The target is the TnpV protein from Pseudoramibacter alactolyticus.

Target sequence: MAAGNLWHRRLLHSLPDDPEEEQRPIGAWGRRHLRYIREYRKRLYNSLLLGGKLNNYLADLNKQAEKMFSWLVKELDEKEGITETLKEENQMLWVQRMNAVRKTAIGIVNNDLICA

Starting minibinder sequence: MLRRFLRKLLKPIDSHGNDPLAPIYFLFYIIILHGAADEDDSGEDDEEIARRVFRRMESVYRRYASFLSNKEAKKKLEELMRKLRKAFEEFLKS

Predicted structure:
Amino acid sequence: MAAGNLWHRRLLHSLPDDPEEEQRPIGAWGRRHLRYIREYRKRLYNSLLLGGKLNNYLADLNKQAEKMFSWLVKELDEKEGITETLKEENQMLWVQRMNAVRKTAIGIVNNDLICA
Amino acid sequence: MLRRFLRKLLKPIDSHGNDPLAPIYFLFYIIILHGAADEDDSGEDDEEIARRVFRRMESVYRRYASFLSNKEAKKKLEELMRKLRKAFEEFLKS
């Protein structure tokens, strides 16, 4: 089963069961994106709201934003040489690099997905 | 029309279920969804929307290709972009 395609099916195909969609949490990324589309993407916002798809869209987006953030942190950690060796040899630098990676990853998710 | 073009872009993205490139596929999906919404919202014609959609997909490709450490994943992403470019060029000819 291709679990990675569920967001495709929910967003592209109208489903008759609305109650399941009303219960899903939208998370911090979802709330930030909601603010953005309400202000800067009004047609998209209204279409999702009137079509009964807004909550599912935001919940799906939040799940994918969390996955994207985790993926970016992993890739950037590898590129920046954040290792247990670095932690043992220079814990202050290790913390500084870890924080910088997370800040960069947050910025990328915001720029490419949440405020786009 | 534009809607059919956008659906053609989704085919290659949808075929990669348990793919390590899943975050990039989702970004492409969001770009496509926003392009469909823009059909109603902007003053742009179908060709202008399609060009903007494809340019944004290329921008995502260039950014995330530079982040990928896995050579096989890079090759997959390059192959996907080739398919998307072909679909875009076919749309421009129609």
């Amino acid at each position: 089963m291709a679990a990675g395609n569920l967001w495709h099916r929910r967003l592209l195909h109208s489903l008759p069961d609305d109650p399941e969609e009303e219960q899903r949490p939208i998370g911090a990324w979802g709330r930030r994106h909601l603010r953005y589309i309400r202000e800067y993407r009004k047609r998209l916002y209204n279409s999702l709201l009137l079509g009964g798809k807004l909550n599912n869209y935001l919940a799906d987006l939040n799940k994918q934003a969390e996955k994207m953030f985790s993926w970016l942190v992993k890739e950037l950690d590898e590129k920046e040489g954040i290792t247990e060796t670095l932690k043992e040899e220079n814990q202050m630098l290790w913390v500084q690099r870890m924080n910088a990676v997370r800040k960069t990853a947050i910025g990328i998710v915001n720029n490419d997905l949440i405020c786009a | 029309m534009l809607r059919r073009f956008l659906r053609k872009l989704l085919k290659p993205i949808d075929s990669h279920g348990n793919d390590p490139l899943a975050p990039i596929y989702f970004l492409f999906y969001i770009i496509i969804l926003h392009g469909a919404a823009d059909e109603d919202d902007s003053g742009e014609d179908d060709e202008e929307i399609a060009r903007r959609v494809f340019r944004r997909m290329e921008s995502v490709y260039r950014r995330y290709a530079s982040f990928l450490s896995n050579k096989e994943a890079k090759k997959k992403l390059e192959e996907l972009m080739r398919k998307l470019r072909k679909a875009f060029e076919e749309f421009l000819k129609s």

Every structure and binding change described here is a computer prediction, not an experimental observation.

Q: Does a binder with lysine in place of both Pro23 and Leu27, and tryptophan in place of Arg56, retain, exceed or fall short of the starting design's predicted binding?

A: It falls far short, and the start remains the running best. Pro23 and Leu27, in the binder's second helix, both rested on the target's Met68, and Leu27 also met target Asp112 and Leu113. Arg56 only grazed the target. The new design cannot be placed reliably, so its contacts are unknown, but putting charges against a largely nonpolar patch is a plausible cause.

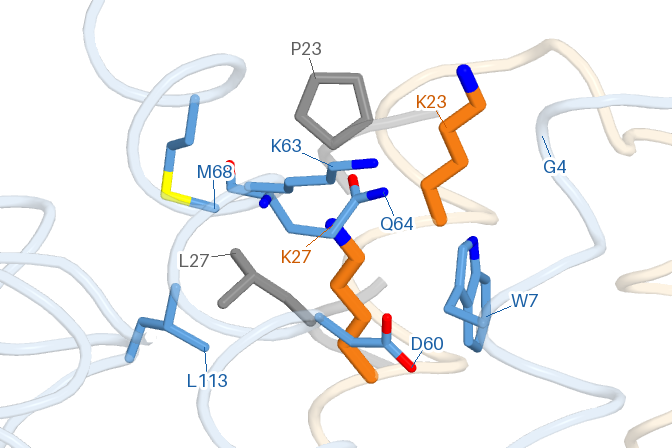
Lysines in place of Leu27 and Pro23, laid onto the earlier pose near target Gln64, Met68 and Leu113, with old side chains gray, new ones orange and target residues blue. Dashes in these pictures mark polar contacts in a single prediction; the text follows the consensus of the predictions, so the two can differ.

Q: Do alanine in place of both Asp14 and Leu27, and leucine in place of Phe67, compromise predicted binding?

A: No, they bring a large predicted improvement, and this becomes the running best. Asp14's contacts with target Asn5 and His8 disappear, and Ala27 only brushes target Asp112 and Leu113. In the binder's third helix, Phe67 pressed against target Leu72, Leu76 and Ile108, which leucine touches lightly. Meanwhile binder Pro23 gains target Lys67, and Phe26 trades target Leu113 for Asp60. Smaller side chains may let the helices settle better, though no single swap can take the credit.

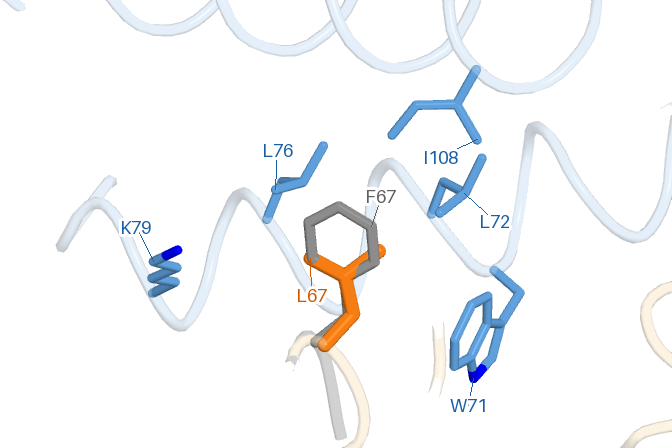
Leucine in place of Phe67, beside target Trp71, Leu72, Leu76 and Ile108.

Q: Is predicted binding lost with aspartate in place of Asn18 and isoleucine in place of Phe26?

A: Yes, it declines sharply. Binder position 18 lies in a loop and has no lasting contact either way. Phe26, in the second helix, lay against target Asp60, Leu61 and Gln64. Isoleucine keeps Gln64 and finds Leu113 but leaves the others, suggesting that a short, branched side chain covers this surface less well than a flat ring.

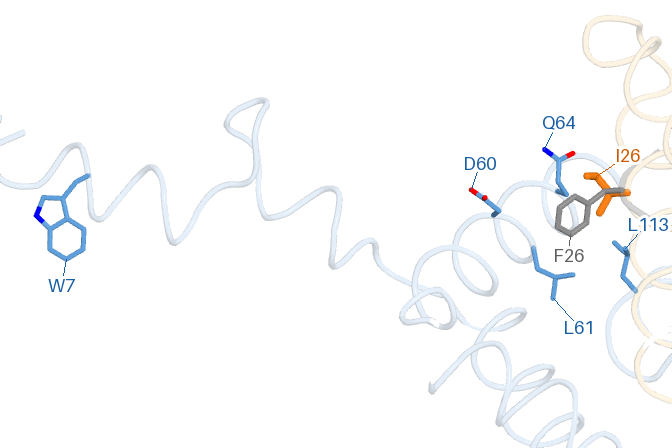
Isoleucine in place of Phe26, among target Asp60, Leu61, Gln64 and Leu113.

Q: With histidine in place of Gly17, tyrosine in place of Pro23 and asparagine in place of Leu68, is the running best's predicted binding retained, exceeded or missed?

A: The design falls short of it. Binder position 17 stays clear of the target. Tyr23 keeps proline's partners, target Lys67 and Met68, and adds Gln64 and Trp71. Asn68, in a binder loop, still meets target Trp71, but a polar amide probably suits that ring less well than leucine. A wider reach does not guarantee a better design.

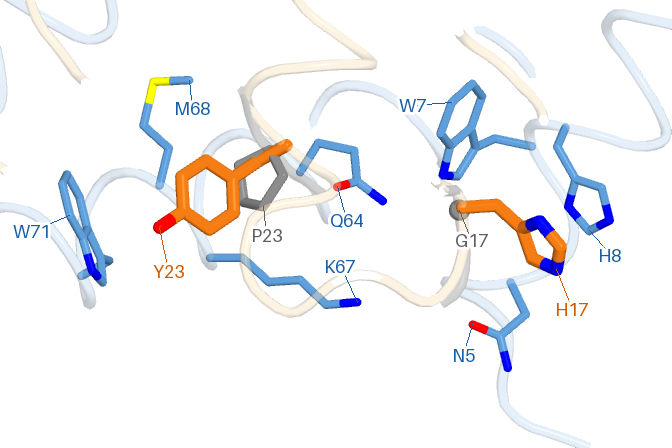
Tyrosine in place of Pro23 and histidine in place of Gly17, with target His8, Gln64, Lys67, Met68 and Trp71.

Q: Is predicted binding compromised by tyrosine in place of both Phe26 and Leu33, and aspartate in place of His34?

A: Yes, severely. All of these sit in the binder's second helix. Phe26 covered the area around target Leu61, Leu33 lay against target Leu44 and Tyr57, and His34 hydrogen-bonded to target Arg41. Aspartate might seem a natural partner for arginine, but no dependable pose emerges. The added polar groups may be costly to bury.

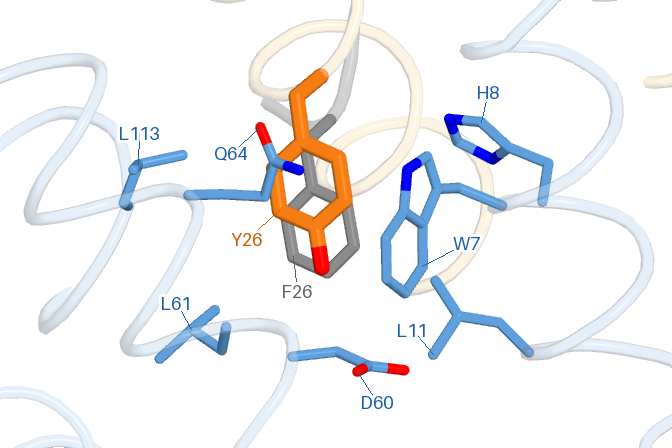
Tyrosine in place of Phe26, near target Trp7, Asp60, Leu61 and Gln64.

Q: Is predicted binding lost with arginine in place of Tyr29, asparagine in place of Tyr64 and methionine in place of Ser69?

A: Yes, it declines. Binder position 29 exchanges a slight contact with target Tyr57 for others near target Leu15. Met69 loses serine's side-chain hydrogen bond to target Glu75 but keeps the backbone one. Tyr64, in the third helix, nestled among target Met68, Trp71, Ile108 and Asp112. Asparagine still hydrogen-bonds to Asp112 and touches Trp71, yet loses Met68 and Ile108, so the missing ring is a likely contributor.

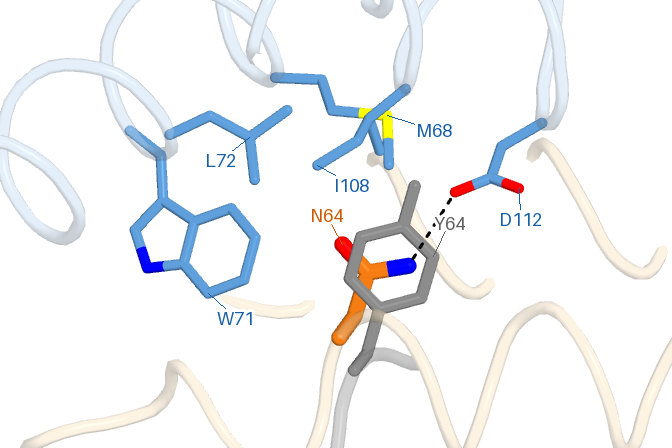
Asparagine in place of Tyr64, among target Met68, Trp71, Ile108 and Asp112.

Q: Do glutamate in place of Asp19 and serine in place of Asp45 retain, exceed or fall short of the running best's predicted binding?

A: They exceed it, and both are carried forward. Neither of these binder loop aspartates held on to the target. The longer Glu19 just reaches target Lys67, perhaps adding a favorable attraction between charges, while Ser45 remains out of contact. So small a difference explains the gain only in part.

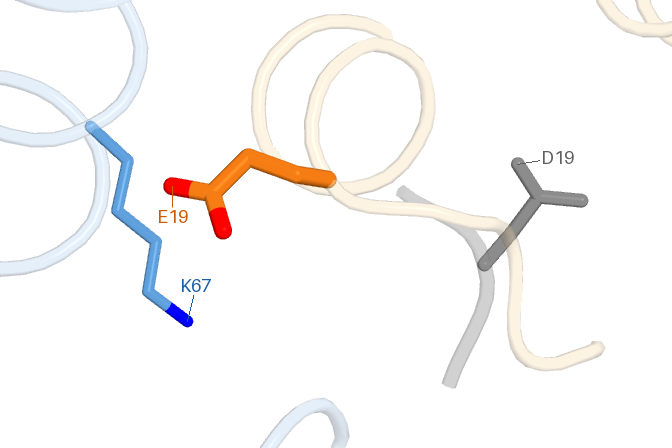
Glutamate in place of Asp19 near target Lys67, with the old binder laid onto the new pose.

Q: Do arginine in place of Glu19 and valine in place of Leu68 compromise predicted binding?

A: Yes, they do. Arg19 loses the light touch on target Lys67, as might be expected of like charges. Val68 still meets target Trp71, though with less nonpolar surface to offer. Either could matter, and a salt bridge from binder Asp38 to target Arg41 does not make up the difference.

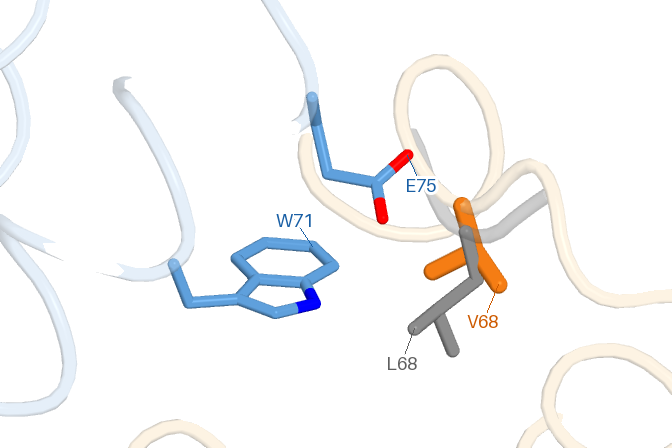
Valine in place of Leu68, beside target Trp71 and Glu75.

Q: Is predicted binding lost with alanine in place of Pro20 and glutamate in place of the binder's Lys75?

A: Yes, it declines. Pro20, in the loop before the second helix, leaned on target Trp71, and alanine loses that contact. Proline stacks well on aromatic rings and stiffens loops, so both roles may be missed. Position 75, in the fourth helix, stays away from the target, though its charge reversal could also contribute.

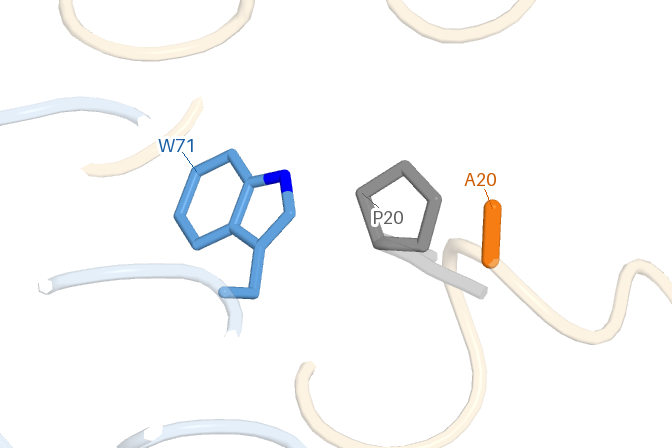
Alanine in place of Pro20, near target Trp71.

Q: With tyrosine in place of Phe26 and methionine in place of Leu33, does predicted binding hold, rise or fall short?

A: It falls short. Tyr26 keeps target Leu61 and Gln64 but lets go of Trp7 and Asp60. Met33 keeps target Tyr57 and loses Leu44. Both swaps look conservative, yet both appear to thin the packing along the binder's second helix.

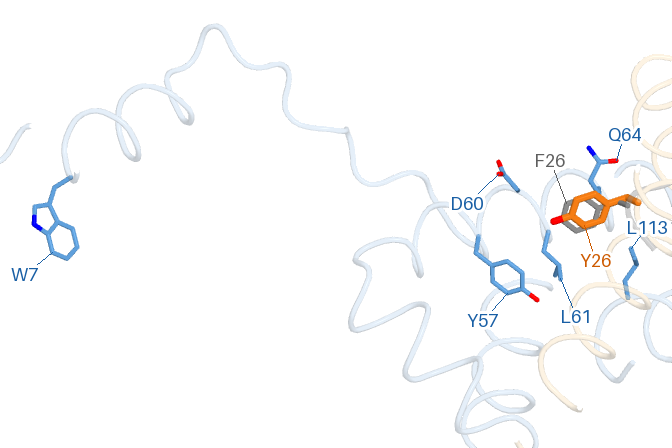
Tyrosine in place of Phe26, among target Trp7, Asp60, Leu61 and Gln64.

Q: Is predicted binding compromised by leucine in place of Pro23, tryptophan in place of Phe26 and tyrosine in place of Arg56?

A: Yes, heavily. Leu23 keeps proline's contacts and adds target Trp71, while Tyr56 gives up a faint touch on target Ala116. Trp26 holds target Asp60 and Gln64 but loses the nonpolar Trp7 and Leu61. The larger ring may not fit where phenylalanine does.

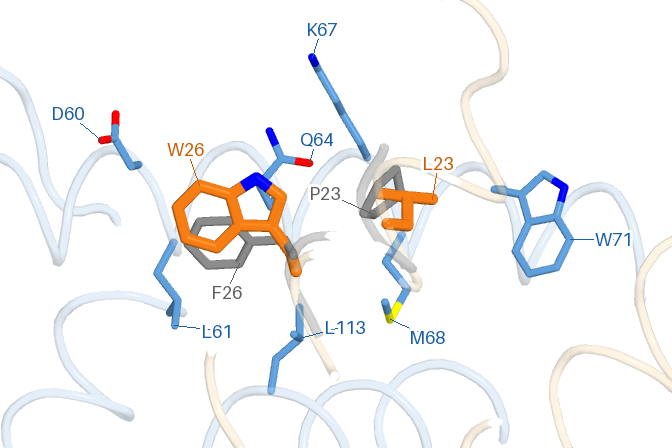
Tryptophan in place of Phe26 and leucine in place of Pro23, with target Asp60, Leu61, Gln64, Met68 and Trp71.

Q: Is predicted binding lost with serine in place of both Ala22 and proline in place of Ser42?

A: No, it is gained, and this design becomes the running best. Ala22, in the binder's second helix, only skimmed target Gln64, whereas serine's hydroxyl can hydrogen-bond to it, and that bond appears. Binder His34 also gains a hydrogen bond to the backbone of target Ala116. Position 42 makes no lasting contact, but proline may steady its loop. The swaps share the credit.

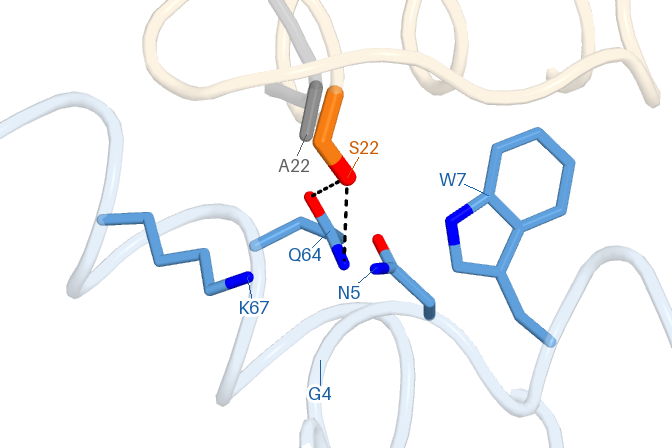
Serine in place of Ala22, near target Trp7, Gln64 and Lys67.

Q: Do arginine in place of Leu10, phenylalanine in place of Ile30 and tyrosine in place of Ala37 retain, exceed or fall short of the running best's predicted binding?

A: They fall far short. Arg10, in the first helix, loses leucine's contact with target Leu11. Ile30 rested on target Leu113, and phenylalanine spreads further, to His33, Tyr57, Leu61 and Ala116. Tyr37 keeps target Leu44 but trades Arg43 for Ser47. The binder shifts, and its Ser22 and Pro23 both lose target Gln64. The bulkier residues may be levering it out of position.

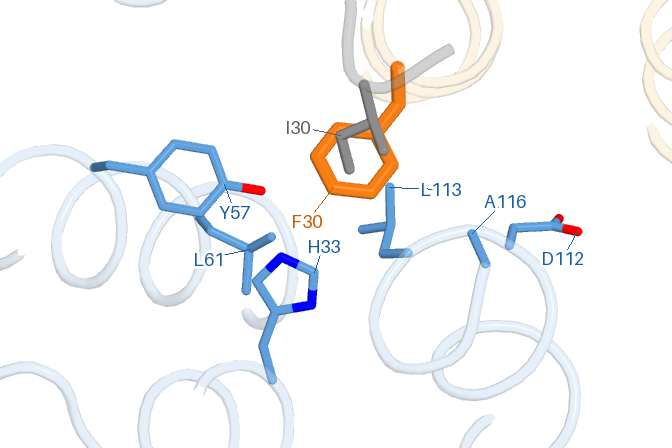
Phenylalanine in place of Ile30, among target His33, Tyr57, Leu61, Leu113 and Ala116.

Q: Do leucine in place of Pro23 and phenylalanine in place of both Leu33 and Arg56 compromise predicted binding?

A: No, they roughly match it, and the running best stays. Leu23 trades target Gln64 for Trp71, Phe33 adds target Leu44 to Tyr57, and Phe56 makes only glancing contacts. Binder Glu19 gains a salt bridge to target Lys67, while Ser22 loses its hydrogen bond, so gains and losses may cancel. Leucine's tolerance here points toward Trp26 or Tyr56 as the trouble in the earlier Leu23 design.

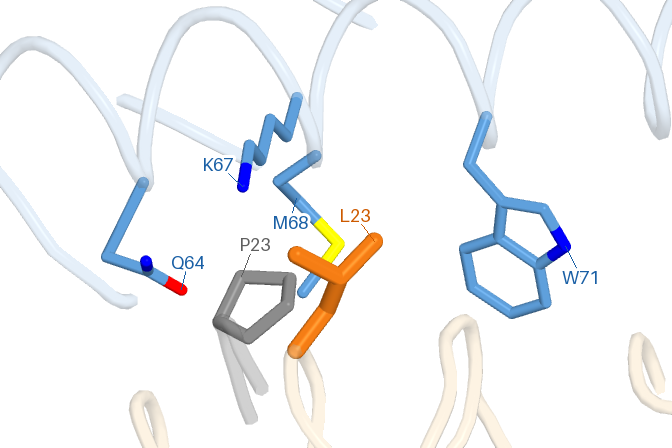
Leucine in place of Pro23, beside target Gln64, Lys67, Met68 and Trp71.

Q: Is predicted binding lost with phenylalanine in place of Tyr64 and isoleucine in place of Leu68?

A: No, it is about preserved, though the swaps are not kept. Phe64 gives up the hydrogen bond to target Asp112 but stays against Met68, Trp71 and Ile108 and adds Leu72. Ile68 meets target Trp71 as leucine did. Since Asn64 kept that bond in a design that fared worse, the ring seems to matter more than the hydroxyl.

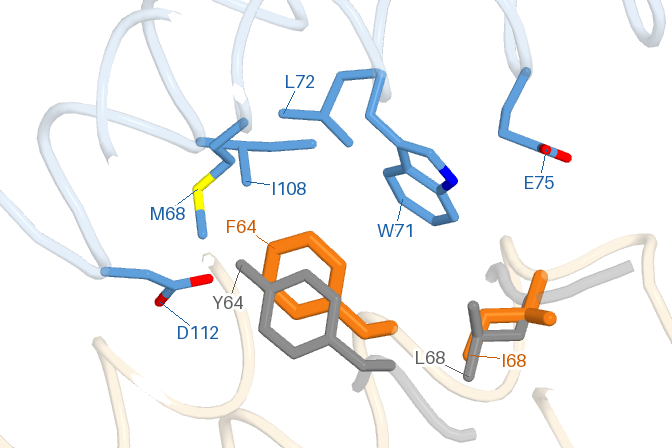
Phenylalanine in place of Tyr64 and isoleucine in place of Leu68, with target Met68, Trp71, Leu72, Ile108 and Asp112.

Q: With tyrosine in place of Phe26 and aspartate in place of Leu68, is the running best's predicted binding retained, exceeded or missed?

A: The design falls short of it. Tyr26 hydrogen-bonds to the backbone of target Leu61 and gains Leu113, but loses Tyr57 and Asp60. Asp68 leaves target Trp71 and lies just within reach of target Glu75, a like charge. The new hydrogen bond apparently cannot repay these losses.

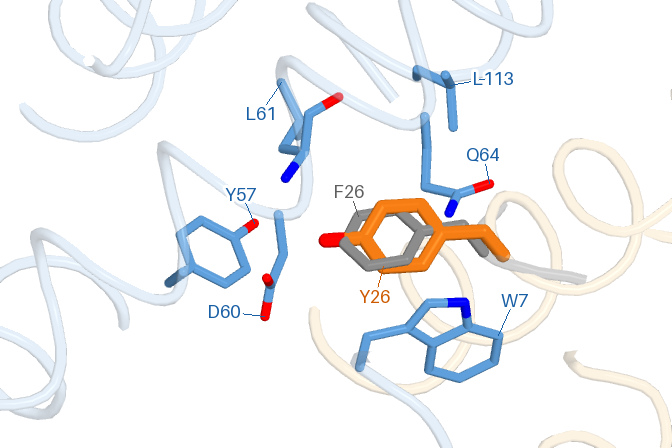
Tyrosine in place of Phe26, among target Trp7, Tyr57, Asp60, Leu61 and Leu113.

The best design overall is the one that introduced Ser22 and Pro42. It also carries Ala14, Glu19, Ala27, Ser45 and Leu67, and it is predicted to bind far better than the start, with a confidently modelled interface.

Final sequence: MLRRFLRKLLKPIASHGNEPLSPIYFAFYIIILHGAADEDDPGESDEEIARRVFRRMESVYRRYASLLSNKEAKKKLEELMRKLRKAFEEFLKS

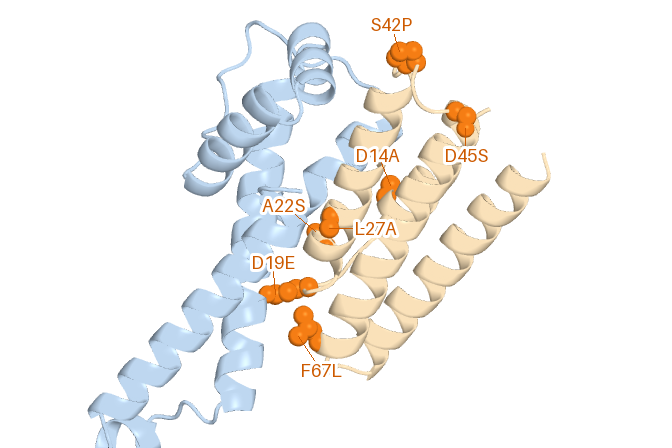
The final complex, with the target pale blue, the binder pale orange and side chains that differ from the start as orange spheres.

For this target, the predictions favor a well-fitted, mostly nonpolar face on the binder's second helix. Phenylalanine at binder position 26 spans target Trp7, Tyr57, Asp60, Leu61 and Gln64, and every design that replaced it did worse, though always alongside other swaps. Around it, the predictions favor proline or leucine at 23, alanine at 27 and 37, isoleucine at 30, and leucine or phenylalanine at 33. Binder Leu10 and Ala14 cover the area around target Leu11. Target Trp71 is best served by binder Pro20, an aromatic ring at 64, and leucine or isoleucine at 68.

Polar groups are favored where they meet a partner: in the final design, binder Ser22 pairs with target Gln64, His34 with the Ala116 backbone, Asp41 with Arg43, Arg63 with Asp112, and Ser69 with Glu75. Glutamate is preferred at binder position 19, near target Lys67. The predictions argue against charges at binder positions 10, 23, 27 and 68, against added bulk at 30 and 37, and against giving up a good nonpolar fit for an extra hydrogen bond.